# A minibinder for the strand and helix of a DUF6894 protein

A lone phenylalanine sits in a long β-strand of this target, a DUF6894 domain-containing protein from Hyphomicrobiales. Beside that strand runs a helix dotted with alanines, valines and lysines.

Target sequence: MRFYFDTYEGGTLVRDEEGLDVVDLAAAKLQAAKAVVDVAKDLVPKVQIGTVAIHVRDTEGRVVCTAEVNFEARSLLELAPGEIVPAYLPVESQD

Starting binder, 92 residues: SKKIKMYAETLEFDIVLNGGGGPVEIKIKKGKKEIKKLFKDQDEFFDFLKEIHPPISDFLREVSKYAKKEGLDIEFNFVRVDYTDVEEDDDN

Co-folded model of the target and the binder:
């Protein structure tokens, strides 16, 4: 089965015109998870805020699954005194 | 449910690499059902991910090493992956 893996990065679309043959939809879903983390991996050292989505299309152009990662990298050493954040950042907030 | 062996359609979680050591909570969605799962720390969460999405688990461990090396605190506010077929009913 052939699927197409479109990449959305910060509002920019990179359309997959080549596609990839995989055995079934479950394999395509796994491939989308791999692709989104591969793109995010390249972004982590380059940007402070990253938004990545993979949309998987079938041969009929239907989106059959998605994968998405959002991140923000902060240097604790870049916080100005007027922008105090606790040294231990309790991002484990309330539900 | 005792039938947590099914694979979820989506994962959603927040995690702070390098700066967090506390519990990790995730939401596992299948259709209209939503299950919350709590992990005592990040290593337990990464071990869970290794069973269902090894690439995401390996990625988060690599980013954790990078964040520590660079003195960064990297927050993932939302990770959504549509990654499974439902075996049966998720409550089997």

The binder's fourth strand pairs with the strand carrying that phenylalanine, target F71, while its second helix rests on the target helix. All structures and binding outcomes here are computed, not measured. Each candidate is compared with the parent sequence, meaning the best design so far. Residues belong to the binder unless marked as the target's.

## The helix contact and the paired strands

The first candidate, E62F, replaces a helix glutamate that forms a salt bridge with target K41. In silico, its affinity is on par with the parent sequence, which stays. F62 lies against the same lysine, and F59 picks up target V69, so added packing may offset the lost charge pair.

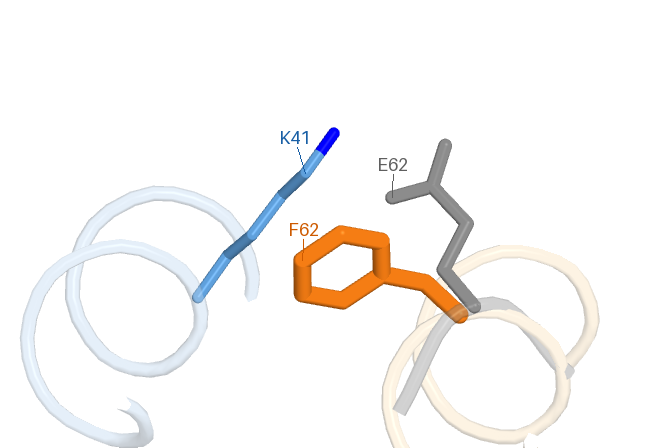
E62F beside target K41, with the old side chain in gray, the new one in orange and target residues in blue. Only one of the repeated predictions is pictured each time, with dashes for its possible hydrogen bonds; the text follows the consensus of the predictions, so the two can differ.

The next candidate combines F59Q, D73M and D85Y. F59 contacts target V37, A40, K41 and V44. D73 pairs with the backbone of target R74 and touches target L76 and L89, while D85 grazes target A26. Predicted binding is judged far better, and this becomes the parent sequence.

The binder shifts position. Q59 keeps target V37 and hydrogen-bonds to target D38 and the K34 backbone. M73 retains the pairing and rests on target R74, L76 and V85. Y85 covers target R62 and V63, hydrogen-bonding to the latter's backbone. Better packing at both ends of the strand could explain the gain, but no single mutation can take the credit.

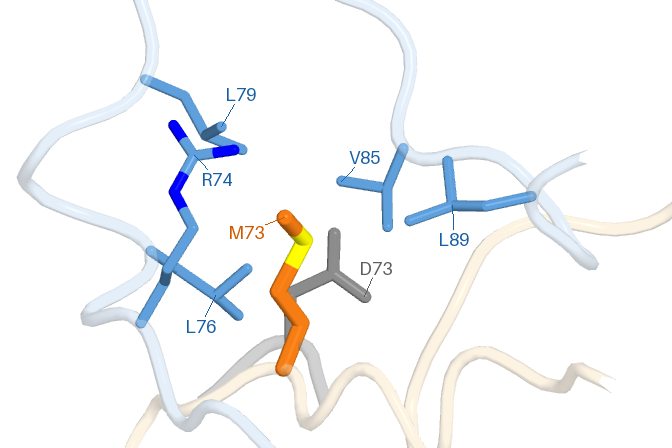
D73M among target R74, L76, V85 and L89.

R80F replaces a strand arginine that touches target C65 and sits against the like charge of target K29. The variant shows better predicted binding and is carried forward. F80 settles onto target A33 and A67. Those small alanines probably leave room for a ring, and removing the repulsion may also help.

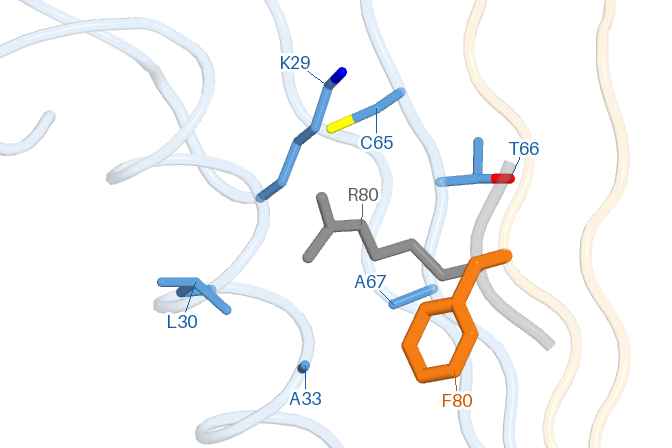
R80F with target K29, A33, C65 and A67.

## Around the start of the binder's pairing strand

G20L adds a side chain to a loop glycine that only brushes target L76. Computed affinity is about level, so the parent sequence stands. L20 does pack against that leucine, apparently to little benefit.

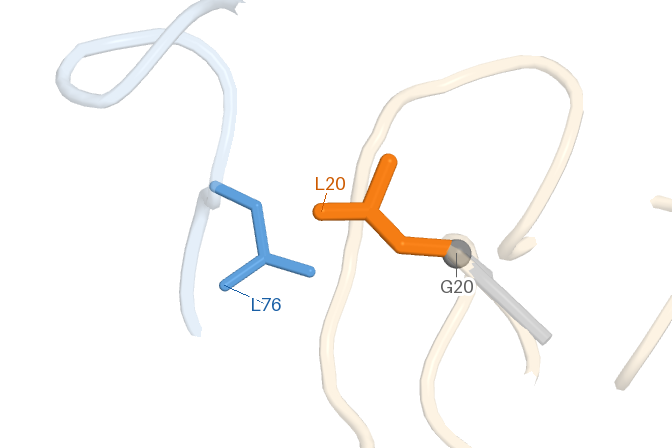
G20L next to target L76.

V63M, K68Q and L72Y come together. V63 touches target K41, K68 has no lasting partner, and L72 skims target R74, S75 and L76. Scored against the parent sequence, the candidate is predicted to bind worse and is dropped. M63 still meets target K41 and Y72 reaches target P45, but L60 leaves target V37 and E75 loses its salt bridge to target R74. The larger side chains may disturb nearby contacts.

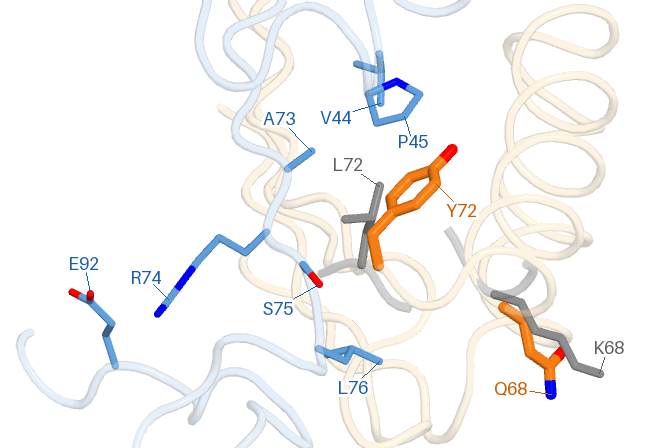
L72Y and K68Q, with target residues including P45, R74, S75 and L76.

## Along the strand pair

Another candidate carries E75D, F76M and D82W. E75 pairs with the backbone of target E72 and bridges to target R74, F76 rests on target V69 and F71, and D82 forms a salt bridge with target K29. The variant shows poorer modelled binding and is set aside. D75 and M76 keep their partners, while W82 touches target K29 and C65 without a charge pair. Losing that attraction, or the ring at position 76, could be responsible.

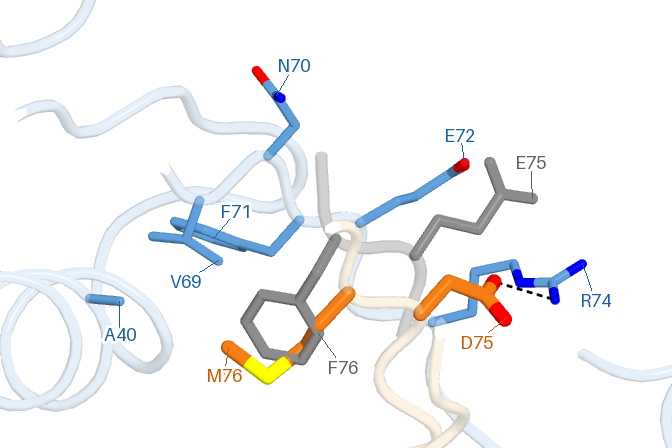
E75D and F76M facing target V69, F71, E72 and R74.

M73V puts a β-branched residue where methionine bonds to the backbone of target R74 and leans on target L76. In silico, affinity roughly matches the parent sequence, which is retained. Valine makes both contacts too, suggesting that methionine's length is dispensable.

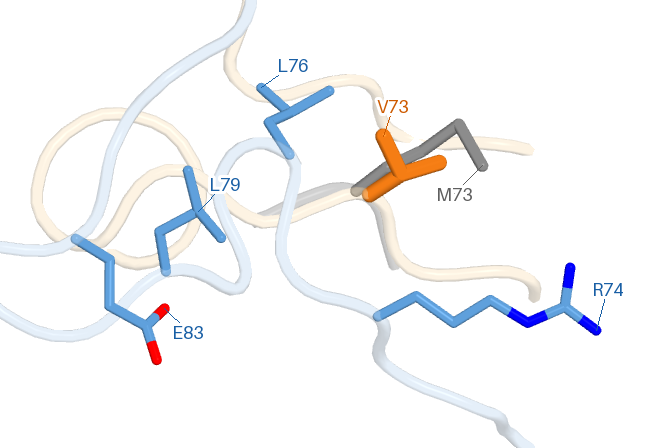
M73V near target R74 and L76.

L60S, F76Y and Y83F alter the helix and strand together. L60 touches target V37, F76 meets target V69 and F71, and Y83 lies along target V63, V64 and C65. Binding is judged worse in the prediction, and none is kept. Both rings hold their contacts, but S60 has no stable partner and the binder's placement changes. Added polarity at positions 60 and 76 may suit this nonpolar surface poorly, though the effects cannot be separated.

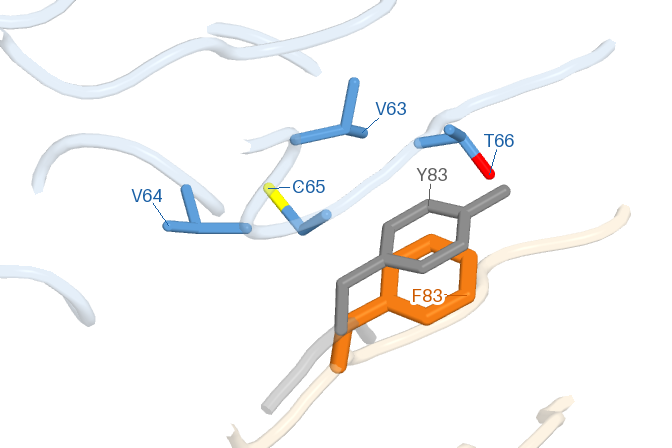
Y83F alongside target V63, V64, C65 and T66.

M73E introduces a charge at the methionine beside target R74 and L76. The variant shows essentially unchanged predicted binding, so methionine stays. E73 preserves both contacts and adds a salt bridge to target R74. With methionine, valine and glutamate faring alike, their shared backbone pairing and packing probably matter more than charge.

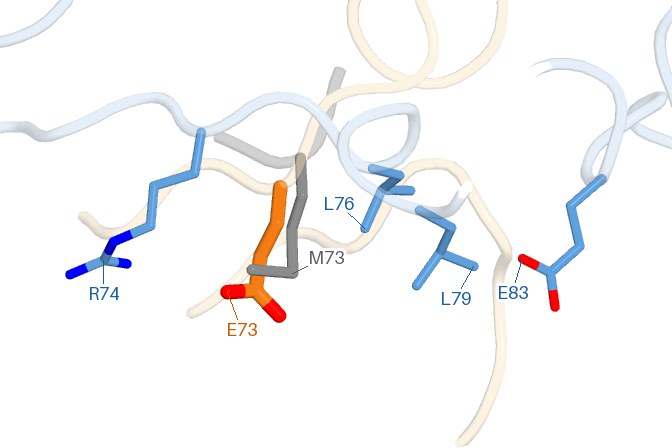
E73 from M73E, with target R74, L76, L79 and E83.

## The face of the target helix

Q59F restores the starting residue in place of a glutamine that touches target V37 and hydrogen-bonds to target D38. Computed affinity improves, making this the parent sequence. F59 spreads over target V37, A40 and K41, and P55 gains target A33, although some other helix contacts lapse. Covering nonpolar surface seems worth more than the hydrogen bond, which hints that the earlier triple mutation gained despite F59Q.

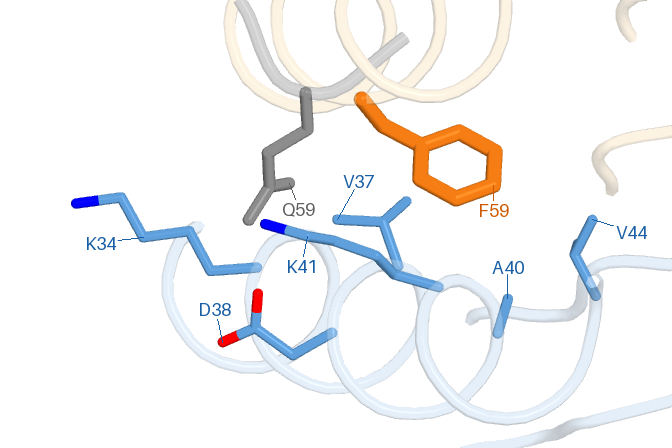
Q59F against target V37, D38, A40 and K41.

F59W enlarges the ring lying on target V37, A40 and K41. Its predicted binding is judged worse, and phenylalanine remains. W59 additionally reaches target V44, but P55 and F80 lose target A33, and I74 loses target F71. The bulky indole may prop the surfaces apart.

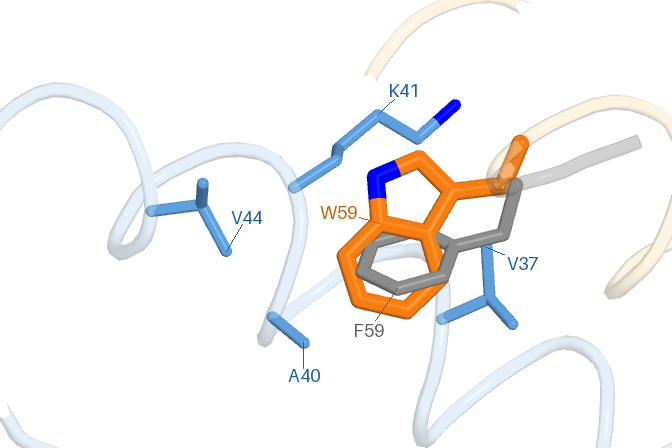
F59W with target V37, A40, K41 and V44.

## Around the target's R62

I4K changes a first-strand isoleucine in glancing contact with target R62. Modelled binding is about the same, and the parent sequence is kept. K4 brings a positive charge near that arginine, but flexible side chains and solvent may soften the repulsion.

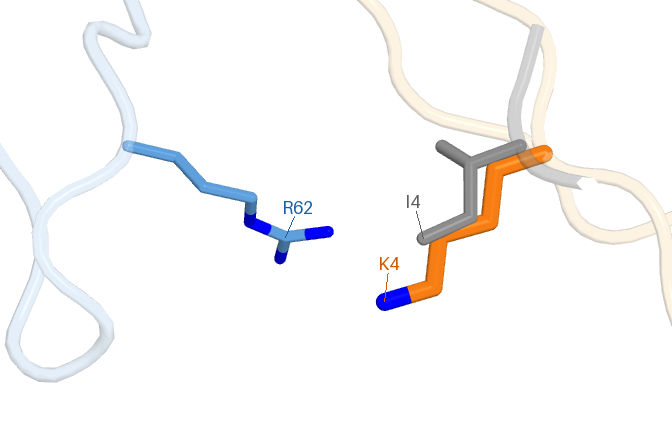
I4K near target R62.

E75Y, Y83W and Y85F all fall on the pairing strand. E75 bridges to target R74, Y83 contacts target V63 and V64, and Y85 covers target R62 and V63. In silico, affinity declines, so the mutations are discarded. W83 extends to target C65 and T66, but Y75 lacks the salt bridge, F85 lacks the hydrogen bond to the target V63 backbone, and I74 slips off target F71. The missing polar links plausibly outweigh the wider packing.

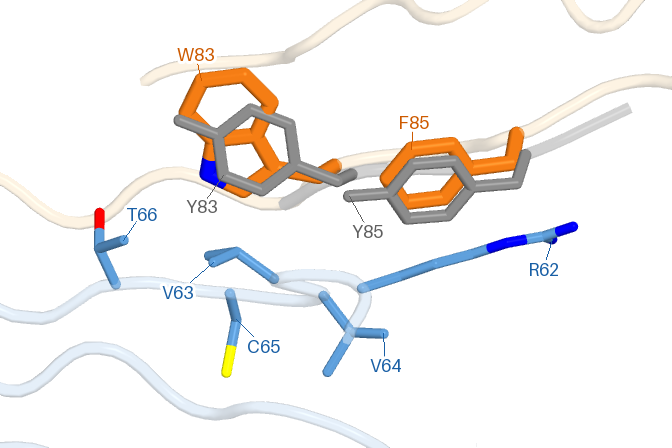
Y83W and Y85F along target R62 through T66.

## Toward the target's tail

V16A trims a first-strand valine with no consistent target contact. Compared with the parent sequence, it is predicted to bind worse and is not adopted. A16 faintly touches target A87 and L89, while P55 and F80 lose target A33. The local contacts do not explain the result; valine may support the binder's own fold.

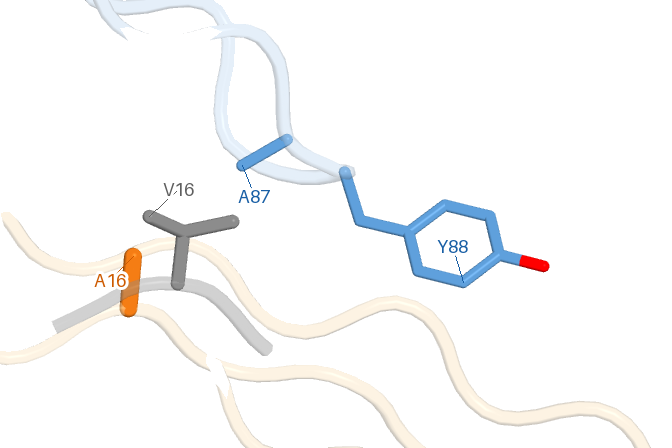
V16A with target A87 and Y88.

V16P, E75K and V81T change that same valine, the glutamate bridging to target R74, and a valine paired with the backbone of target T66. The variant shows poorer computed binding and is left behind. Backbone pairing survives at positions 75 and 81, and P16 finds no regular partner, but the salt bridge disappears and P55 and F80 again leave target A33. A proline in a strand and a lysine near an arginine are both plausible causes.

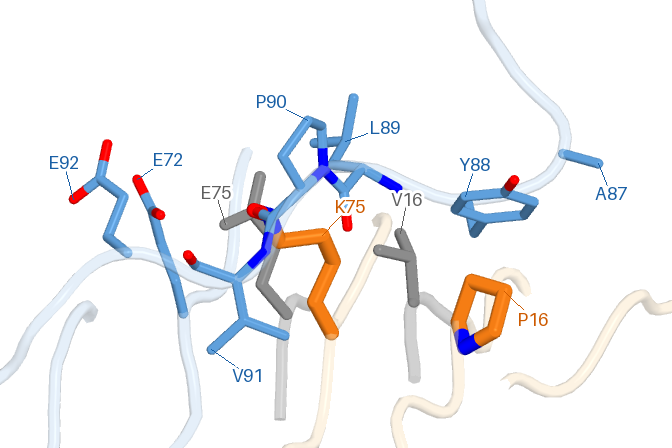
E75K and V16P, with target residues including E72, A87, Y88 and L89.

G71L replaces a loop glycine whose backbone hydrogen-bonds to that of target L76. Predicted affinity is on par with the parent sequence, which stays. L71 keeps the bond and adds contact with target L77, perhaps too exposed to contribute much.

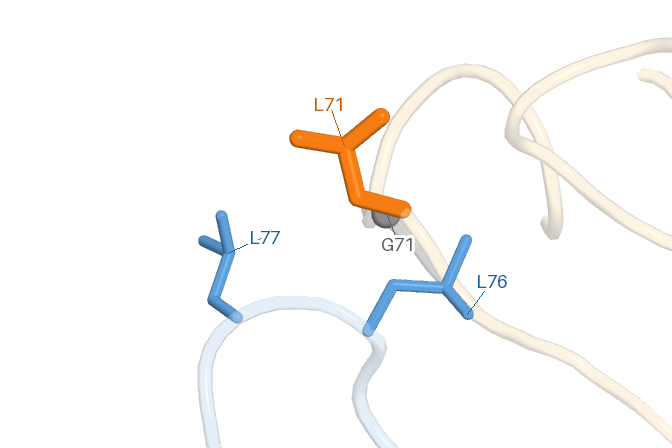
G71L beside target L76 and L77.

## What this target wants

The best design overall differs from the start by D73M, R80F and D85Y, and is predicted to bind far better, with a confidently modelled interface.

Its sequence: SKKIKMYAETLEFDIVLNGGGGPVEIKIKKGKKEIKKLFKDQDEFFDFLKEIHPPISDFLREVSKYAKKEGLMIEFNFVFVDYTYVEEDDDN

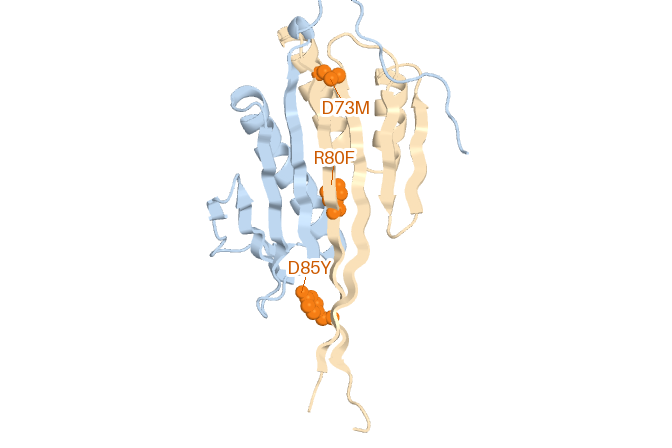
The whole final complex, with the target in pale blue, the binder in pale orange and side chains that differ from the start as orange spheres.

The predictions favor a long run of backbone pairing, from G71 opposite target L76 to Y83 opposite target V64, supported by nonpolar side chains. I74 and F76 cover target F71, F78 meets target V69, and on the helix P55 and Y66 rest near target A33 and V44 respectively. The clearest single preferences are phenylalanine at 80, over target A33 and A67, and phenylalanine at 59, over target V37, A40 and K41.

The favored design also has E75 facing target R74, D82 facing target K29, and Y85 bonding to the target V63 backbone, though these were tested only in combined mutations. Positions 4, 20, 62 and 71 tolerate the replacements tried, and 73 accepts methionine, valine or glutamate.

The predictions argue against arginine at 80, glutamine or tryptophan at 59, and shrinking V16 to alanine. They favor side chains that fit the target's nonpolar face while leaving their neighbors seated, and give little reward for extra contacts from the loops.